User: The target is a bacterial galactosyldiacylglycerol synthase, and the binder is an antibody Fv with heavy (HC) and light (LC) chains, each numbered sequentially.

Target sequence: MISLKLKDTGTYLGTVEERDLQVLINQLEEEHKADTDYFICLDTIDLLAENGGSKHLISLLQQAVGESEGVEIAWTKG

Starting binder: VH: QITLKESGPTLVKPTQTLTLTCTFSGFSVSSSNFELSWIRQPPGKALEWLALIFGYSYTSNNPSLKSRLTVTKDTSKNQVVLTMTNMDPVDTATYYCARNWFANDRDYWGQGTLVTVSS VL: DIQMTQSPSSLSTSVGDRVTITCRASQGVYKFVAWYQQKPGKAPKLLIYEATRLQSGVASRFSGSGSGTDFTFTISSLQPEDVATYFCQQSENLRYTFGQGTKLEIK

Computed backbone of the complex, before any changes:
């Protein structure tokens, strides 16, 4: 299981499936593939939802962003 | 106590635009966990999901109908509105609004409203 | 999009019989399948969510099983009040789909 959290505070957001992590990687990673964190805004969420993001993934990200301009999230395996 | 109710015209002429409103109480459209779907059912036929609004502003439409459907929310009235353009007699159905929580076992449906599309 | 193929389309059986209805998803949906019961003139009622979880207030004779692509809904002992149409629905993503429905009748 993949754990998502806020980068700055470490606040646990929830867990997602391996396929959700693959969607994050496929849509958000650049040449620097060492990254386990991503900036998420509403435009990011729309991109993920249109490109195979699950309801569960999108819900966690919508909660994390809330009314803010965006948040940094990080993932860990296990 | 959560309740939902569909409202709007019961008779529409072909080519006209249908506008339906879901009025609800006991929860807020402003929640990041908010979700509301529109579903229709032609008489004697299967349920067909039409669209949803999810979270603060995300909407998703049934791909086979996507250019005809618009879902919006009105936070001041705590309502969700479905607009469906270019109505045809095959669109005659009972239209429902329904709410599901992402992480909860609760599910709420309106009673449905029959919309007839006829000359 | 994800198609849900439900079978059988109709079923006629006796009170006390075990009823089995299946849904097959055109691609994996993990556990995100729900089963609904609908009686004439009424809105659908949720019975099973997340493939196997019984909704609060629903009789224990109803159950669900499966994951991935193959899902089964079971009534362990059919009662007269179970005459209805049953639908499966997937919610793995934000473009939900329903099965075609199974009309259940008593002989």
């Amino acid at each position: 299981m993949i754990s998502l959290k806020l980068k700055d505070t470490g606040t646990y957001l929830g867990t997602v499936e391996e396929r959700d992590l693959q969607v994050l990687i496929n849509q958000l990673e650049e040449e620097h593939k060492a990254d386990t964190d991503y900036f998420i805004c509403l435009d990011t969420i729309d991109l993920l939802a249109e490109n195979g993001g699950s309801k569960h993934l999108i819900s966690l990200l919508q909660q994390a962003v809330g009314e803010s301009e965006g948040v940094e999230i990080a993932w860990t395996k296990g | 106590q959560i309740t939902l109710k569909e409202s709007g015209p019961t008779l529409v002429k072909p080519t006209q635009t249908l506008t339906l409103t879901c009025t609800f109480s006991g929860f807020s459209v402003s929640s990041s966990n908010f979700e509301l779907s529109w579903i229709r059912q032609p008489p004697g036929k299967a349920l067909e999901w039409l669209a949803l609004i999810f979270g603060y502003s995300y909407t998703s439409n049934n791909p086979s109908l996507k250019s005809r459907l618009t879902v919006t929310k009105d936070t001041s009235k705590n309502q969700v509105v479905l607009t469906m353009t270019n109505m045809d007699p095959v669109d005659t159905a009972t239209y429902y609004c329904a709410r599901n929580w992402f992480a909860n076992d609760r599910d709420y449906w309106g009673q449905g409203t029959l919309v007839t599309v006829s000359s | 999009d994800i198609q849900m193929t439900q079978s059988p389309s109709s079923l006629s059986t006796s009170v006390g019989d075990r009823v089995t209805i299946t849904c097959r998803a055109s691609q994996g949906v993990y556990k995100f399948v729900a089963w609904y019961q609908q009686k004439p003139g009424k809105a659908p009622k949720l019975l099973i969510y997340e493939a196997t979880r019984l909704q609060s207030g629903v009789a224990s004779r109803f159950s669900g099983s499966g994951s991935g692509t193959d899902f089964t809904f079971t009534i362990s002992s059919l009662q007269p009040e179970d005459v209805a149409t049953y639908f499966c629905q997937q919610s793995e993503n934000l473009r939900y789909t329903f099965g075609q429905g199974t009309k259940l009748e008593i002989k």

Reply: Every structure and outcome here comes from prediction, not from measured affinity.

User: What does LC L94H/Y96D do in the first trial?

Reply: The modelled interaction gets weaker. In the parent sequence, LC Leu94 rests against target Lys55 and Ile58, while LC Tyr96 hydrogen-bonds to that lysine. Losing this CDR-L3 packing may be the cost, but the variant cannot be placed reliably, so its contacts are unknown.

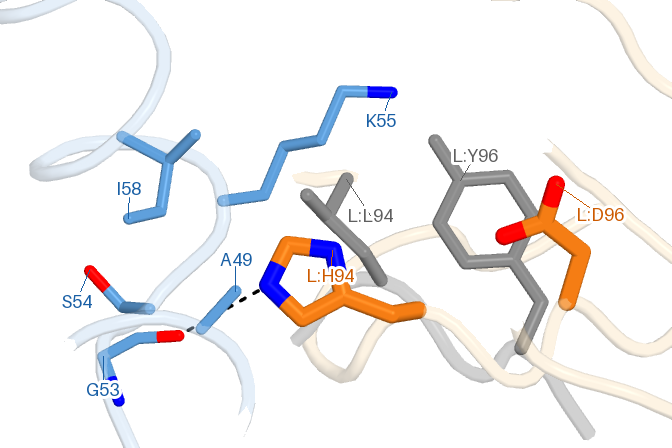
LC L94H/Y96D, with old side chains in gray, new ones in orange, and target Ala49, Gly53, Ser54, Lys55 and Ile58 in blue. Throughout, dashed lines are the polar contacts of just the one model drawn; the text follows the consensus of the predictions, so the two can differ.

User: What about HC F54D/Y56F/F102N with LC E92Y?

Reply: This also weakens the modelled interaction. Polar residues replace HC Phe54, which lies against target Ile58 and Ser59, and HC Phe102, which meets target His56 and Ser59. LC Glu92 gives up the charge that pairs with target Arg19. Any of these could matter, and no dependable pose emerges.

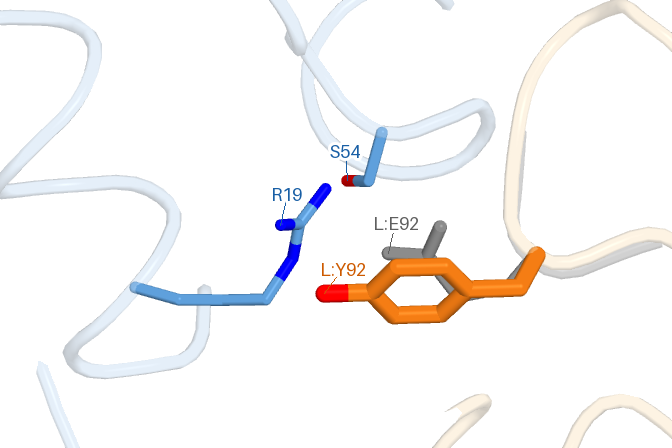
LC E92Y, overlaid on the parent pose beside target Arg19 and Ser54.

User: How does HC Y56F with LC F32Y fare?

Reply: The modelled interaction gets stronger, and this becomes the parent sequence. HC Tyr56 contacts target Gly66 and makes a backbone hydrogen bond to target Gln62; the less polar phenylalanine instead nestles against target Leu42, Gly66 and Glu67. LC Tyr32 reaches target His56, where phenylalanine has no lasting contact, and HC Phe54 picks up target Gln62. Broader packing probably helps, though neither substitution is tested alone.

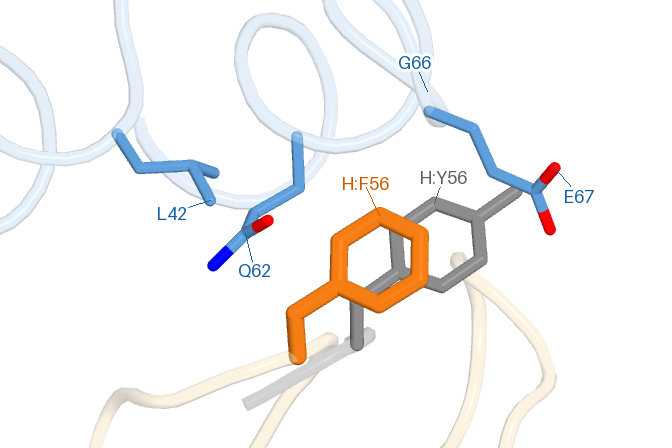
HC Y56F beside target Leu42, Gln62, Gly66 and Glu67.

User: And LC Y30V by itself?

Reply: It gives a weaker modelled interaction. LC Tyr30, in CDR-L1, lies across target Glu17 and Arg19. Valine is probably too short to span these long, charged side chains, although the variant's placement is uncertain.

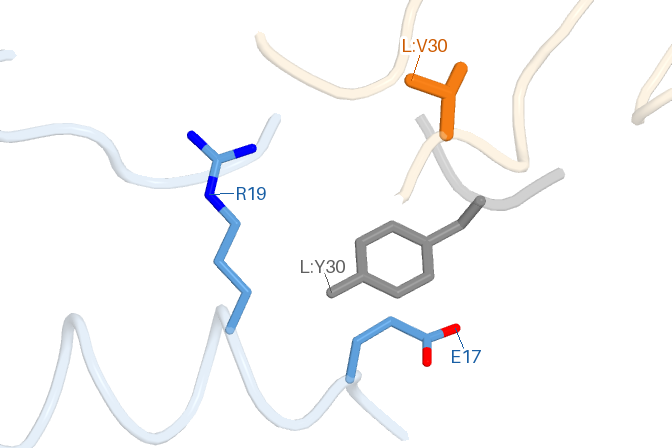
LC Y30V, overlaid on the parent pose near target Glu17 and Arg19.

User: What happens with LC Y30S/E92Y?

Reply: The modelled interaction weakens. LC Ser30 has no stable contact with the target. LC Glu92 supplies a salt bridge to target Arg19 and a backbone hydrogen bond to target Lys55, whereas tyrosine leans on target Asn51 and Gly52. The binder shifts, gaining some HC contacts but losing those from LC Tyr32 to target His56 and HC Phe54 to target Gln62. Releasing target Arg19 from both positions is a plausible cause.

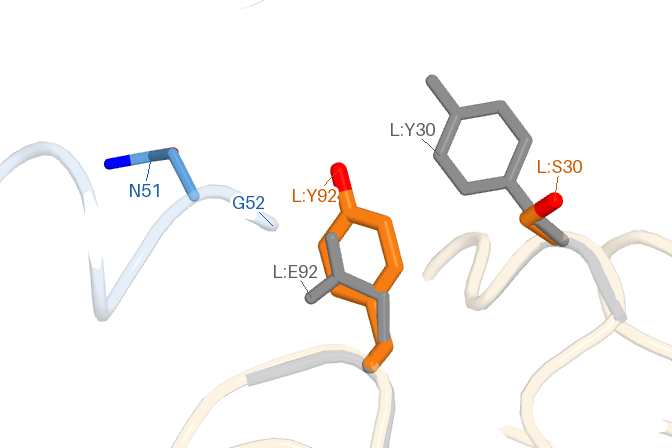
LC Y30S/E92Y near target Asn51 and Gly52, with the old binder overlaid on the new pose.

User: What does HC S32P/G55T do?

Reply: The modelled interaction becomes much weaker. HC Ser32 and Gly55 only graze the target around Gln62, so their contacts do not explain the loss, and the variant has no trustworthy pose. Proline and threonine both restrict backbone shape, which might distort CDR-H1 or CDR-H2.

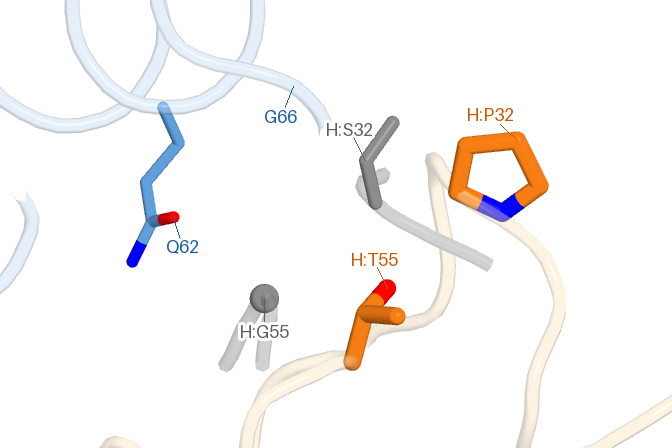
HC S32P/G55T, overlaid on the parent pose near target Gln62 and Gly66.

User: And HC S32T with LC L94G?

Reply: Again the modelled interaction is far weaker. HC Ser32 is peripheral, but glycine removes the whole LC Leu94 side chain that covers target Lys55 and Ile58. That seems the likelier cause, though the substitutions come together and the new arrangement is unresolved.

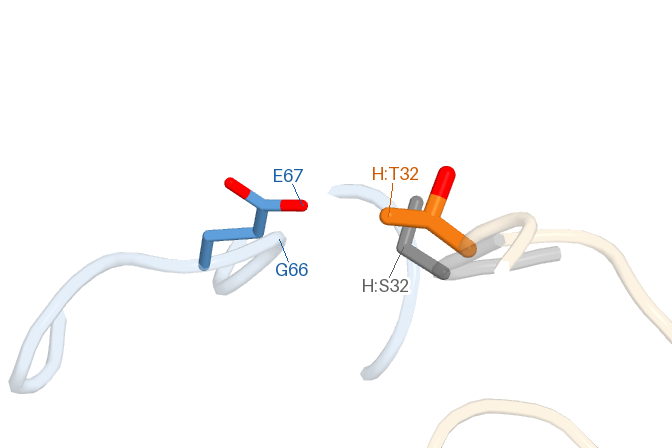
HC S32T, overlaid on the parent pose near target Gly66 and Glu67.

User: How about HC N33G/F54N/Y58F/F102N?

Reply: This greatly weakens the modelled interaction. Asparagines replace the rings of HC Phe54, against target Ile58 and Gln62, and HC Phe102, against target Ser59. HC Tyr58 loses its hydroxyl beside target Asp46 and Ala49, while HC Asn33 has no regular contact to lose. Lost aromatic packing is a reasonable guess, without a reliable pose to confirm it.

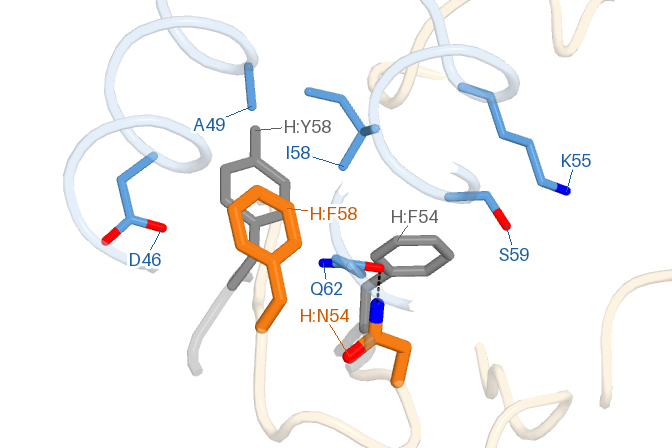
HC F54N/Y58F with target Asp46, Ala49, Lys55, Ile58, Ser59 and Gln62.

User: What does HC F54Q do alone?

Reply: The modelled interaction gets much weaker. HC Phe54 sits on a target helix at Ile58 and Gln62, and with glutamine the binder finds no clear placement. This single substitution suggests that a flexible, polar side chain cannot stand in for the broad, nonpolar ring.

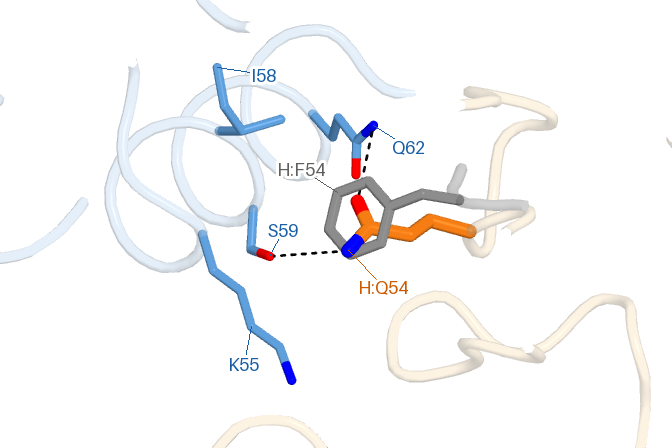
HC F54Q facing target Lys55, Ile58, Ser59 and Gln62.

User: What comes of HC N104Q with LC S91N?

Reply: A stronger modelled interaction results, so both enter the parent sequence. HC position 104 has no consistent target contact either way, and LC position 91 still only brushes target Lys55. Elsewhere, HC Ser57 gains a hydrogen bond to target Asp46, and LC Glu92 adds packing against target Arg19. The benefit may therefore be indirect, through small loop adjustments.

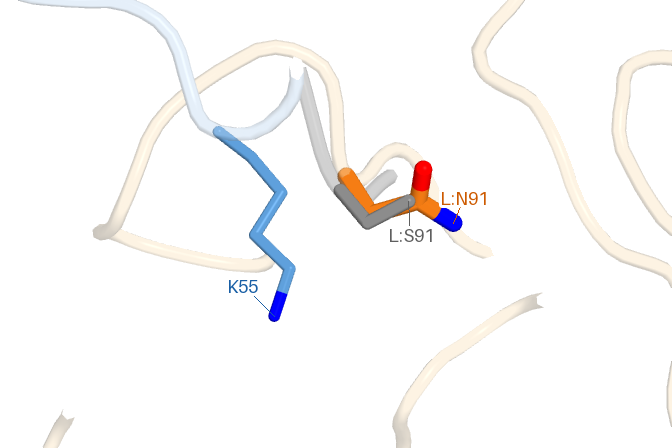
LC S91N beside target Lys55.

User: And HC G55S/A103L with LC N93L/Y96E?

Reply: The modelled interaction strengthens, and all four are carried forward. LC Glu96 replaces tyrosine's hydrogen bond to target Lys55 with a salt bridge, joining HC Glu35 at that positive charge. HC Leu103 reaches target His56, which alanine does not. LC Leu93 skims target Gly52 through Lys55, and HC Ser55 stays in light contact with target Gln62. The binder also repositions, bringing HC Phe54 onto target Ser59 instead of Ile58 and breaking the HC Ser57 hydrogen bond. Charge pairing is an appealing explanation, but the credit belongs to the group.

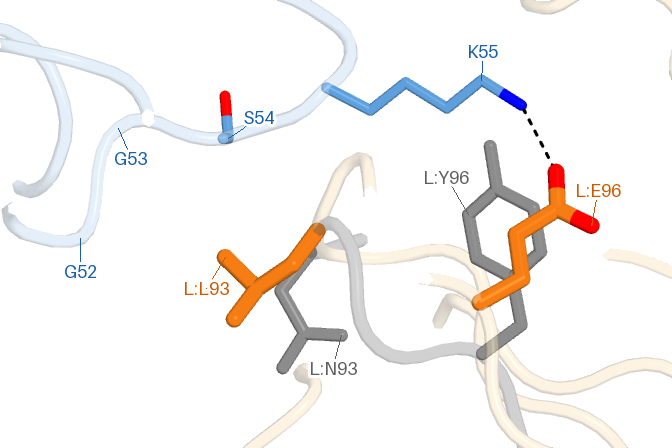
LC N93L/Y96E beside target Gly52, Gly53, Ser54 and Lys55.

User: What is the effect of LC Y30R?

Reply: It makes the modelled interaction stronger and joins the parent sequence. LC Tyr30 at this stage leans only on target Arg19. Arginine keeps that contact, forms salt bridges with target Glu17 and Asp20, and hydrogen-bonds to target Ser54. Its reach and positive charge apparently suit this acidic patch enough to outweigh repulsion from target Arg19.

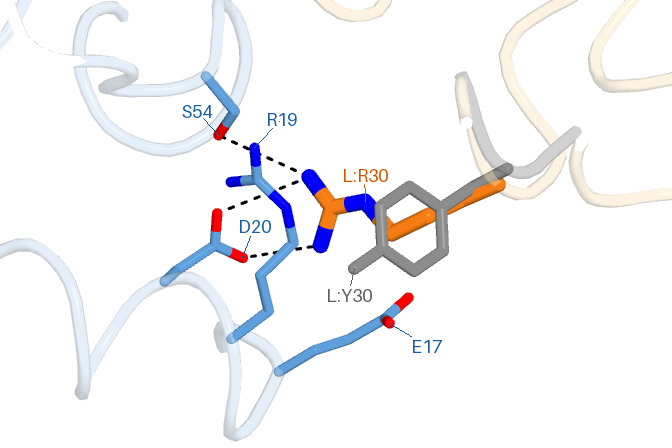
LC Y30R among target Glu17, Arg19, Asp20 and Ser54.

User: How does HC F54N fare?

Reply: The modelled interaction weakens sharply. HC Phe54 covers target Ser59 and Gln62, while asparagine scarcely reaches the latter. A new contact between HC Phe102 and target Gln63 does not compensate. Although these target residues are polar, they seem better served by a ring's surface than by a small amide.

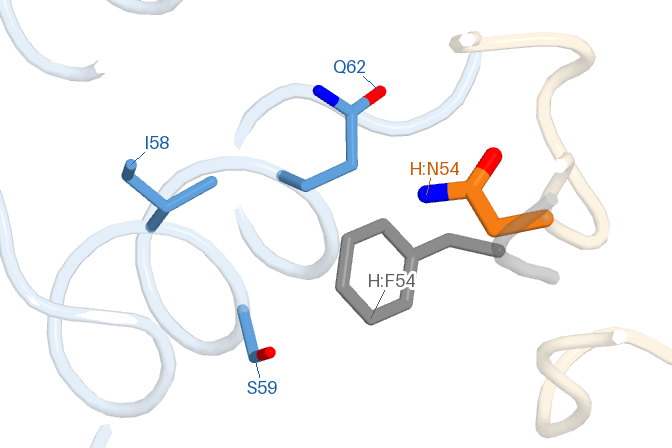
HC F54N opposite target Ile58, Ser59 and Gln62.

User: What about HC S32I/W101Y/F102N with LC R30S?

Reply: The modelled interaction is weaker. LC Ser30 forfeits the salt bridges to target Glu17 and Asp20, and HC Asn102 lets go of target Ser59. HC Ile32 keeps a backbone hydrogen bond to target Gln63 and adds packing there, while HC position 101 remains without a steady partner. The losses appear to outweigh the gains, which include new CDR-H2 hydrogen bonds to target Gln62.

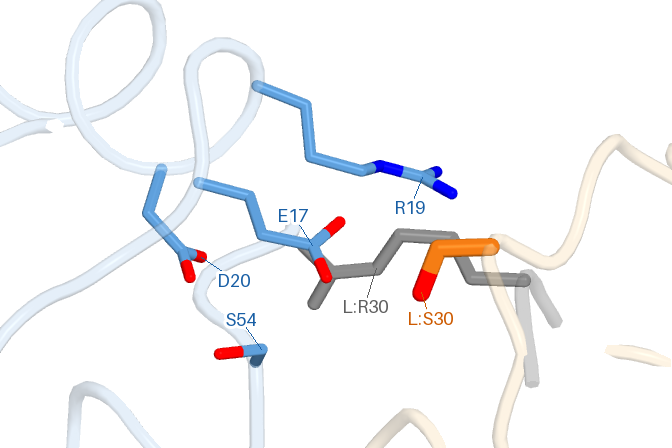
LC R30S with target Glu17, Arg19, Asp20 and Ser54.

User: And HC E35Y/F102L?

Reply: That pair weakens the modelled interaction. HC Glu35 forms a salt bridge with target Lys55, whereas tyrosine finds no stable contact. At HC position 102, leucine meets target Lys55 instead of Ser59. Nonpolar contact with the lysine may be a poor exchange for an opposite charge.

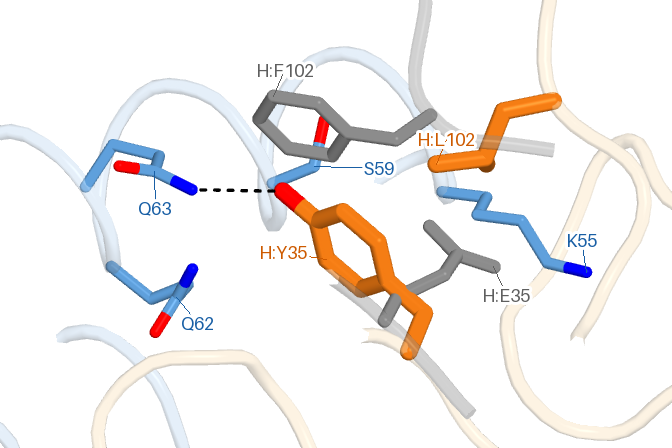
HC E35Y/F102L near target Lys55, Ser59, Gln62 and Gln63.

User: What does HC N33G/F54G/F56Y/F102L do?

Reply: It leaves the modelled interaction much weaker. HC Gly54 and Leu102 both lose their hold around target Ser59, and HC Tyr58 loses a hydrogen bond to target Asp46. HC positions 33 and 56 keep their contacts, which points toward the two missing rings without isolating either.

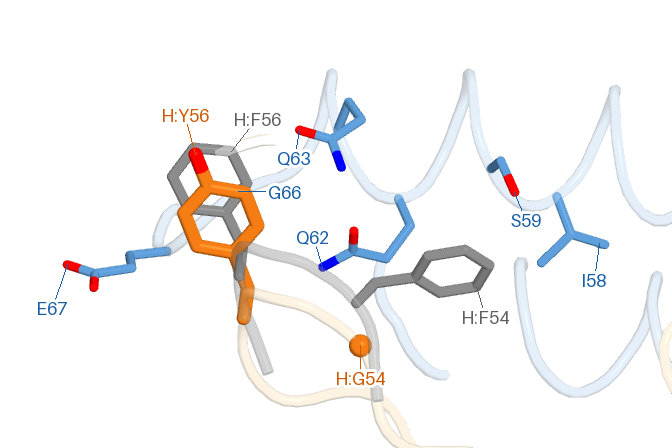
HC F54G/F56Y with target Ile58, Ser59, Gln62, Gln63, Gly66 and Glu67.

User: How about HC F54L with LC N91Q?

Reply: The modelled interaction gets weaker. HC Leu54 retains target Gln62 but loses Ser59, while LC position 91 remains marginal at target Lys55. The drop is milder than with asparagine at HC position 54, suggesting that nonpolar bulk partly replaces the ring.

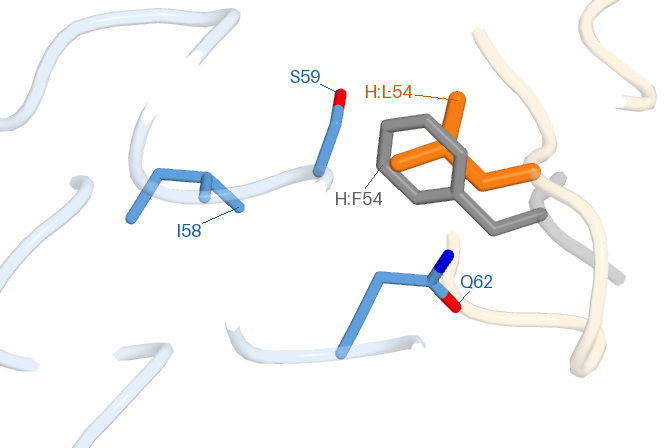
HC F54L beside target Ile58, Ser59 and Gln62.

User: What happens with HC E35F and LC L93Y?

Reply: The modelled interaction becomes far weaker. HC Phe35 presses against target Lys55, Ile58 and Ser59 but cannot make glutamate's salt bridge, and neighbouring CDR-H2 contacts rearrange. LC Tyr93 grazes only target Lys55, leaving the preceding loop. The added packing seems not to repay the lost charge pair, though either substitution may contribute.

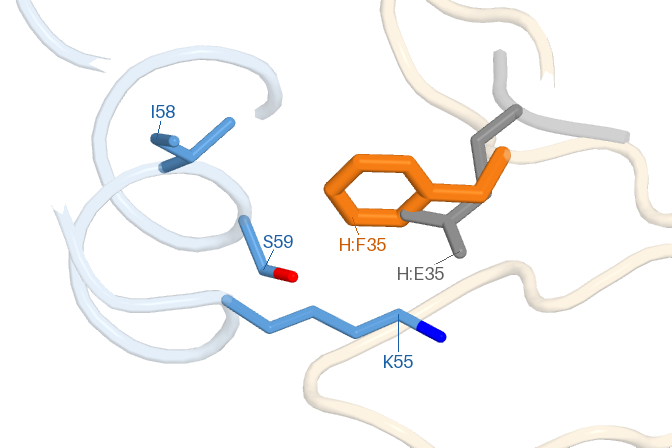
HC E35F near target Lys55, Ile58 and Ser59, with the old binder overlaid on the new pose.

User: Which design is best overall, and what does this target want?

Reply: The best carries HC G55S/Y56F/A103L/N104Q and LC Y30R/F32Y/S91N/N93L/Y96E. Its modelled interaction is far stronger than the starting design's, and its interface is predicted with confidence.

Final binder: VH: QITLKESGPTLVKPTQTLTLTCTFSGFSVSSSNFELSWIRQPPGKALEWLALIFSFSYTSNNPSLKSRLTVTKDTSKNQVVLTMTNMDPVDTATYYCARNWFLQDRDYWGQGTLVTVSS VL: DIQMTQSPSSLSTSVGDRVTITCRASQGVRKYVAWYQQKPGKAPKLLIYEATRLQSGVASRFSGSGSGTDFTFTISSLQPEDVATYFCQQNELLRETFGQGTKLEIK

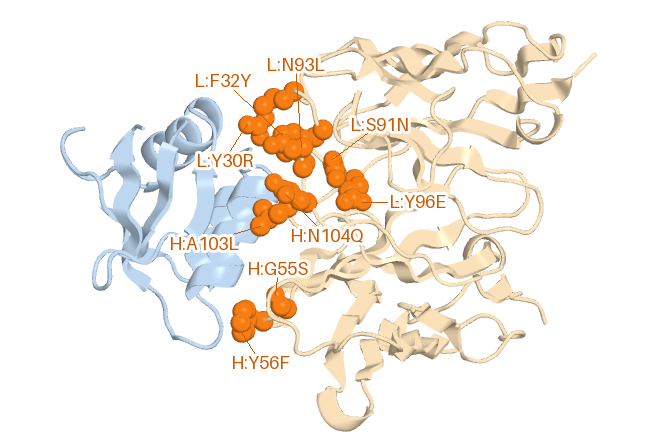
The final complex, with the target pale blue, the binder pale orange and side chains that differ from the start as orange spheres.

The predictions favor matched charges: glutamates at HC 35 and LC 96 for target Lys55, glutamate at LC 92 for target Arg19, and arginine at LC 30 for target Glu17 and Asp20.

They also favor large, nonpolar surfaces along the target's helices and adjoining loop. HC Phe54 covers target Ser59 and Gln62, HC Phe102 meets target Ser59, and LC Leu94 lies on target Lys55 and Ile58. HC Phe56 spans target Gln63, Gly66 and Glu67, while HC Tyr58 combines packing with a hydrogen bond to target Asp46.

Support is clearest for HC Phe54 and LC Arg30, where single substitutions isolate the effect; the rest is inferred from contacts and combined changes. The predictions disfavor small or polar residues at HC 54 and short ones at LC 30. More tentatively, they argue against aromatics in place of HC Glu35 or LC Glu92, and against giving up LC Leu94 or HC Phe102.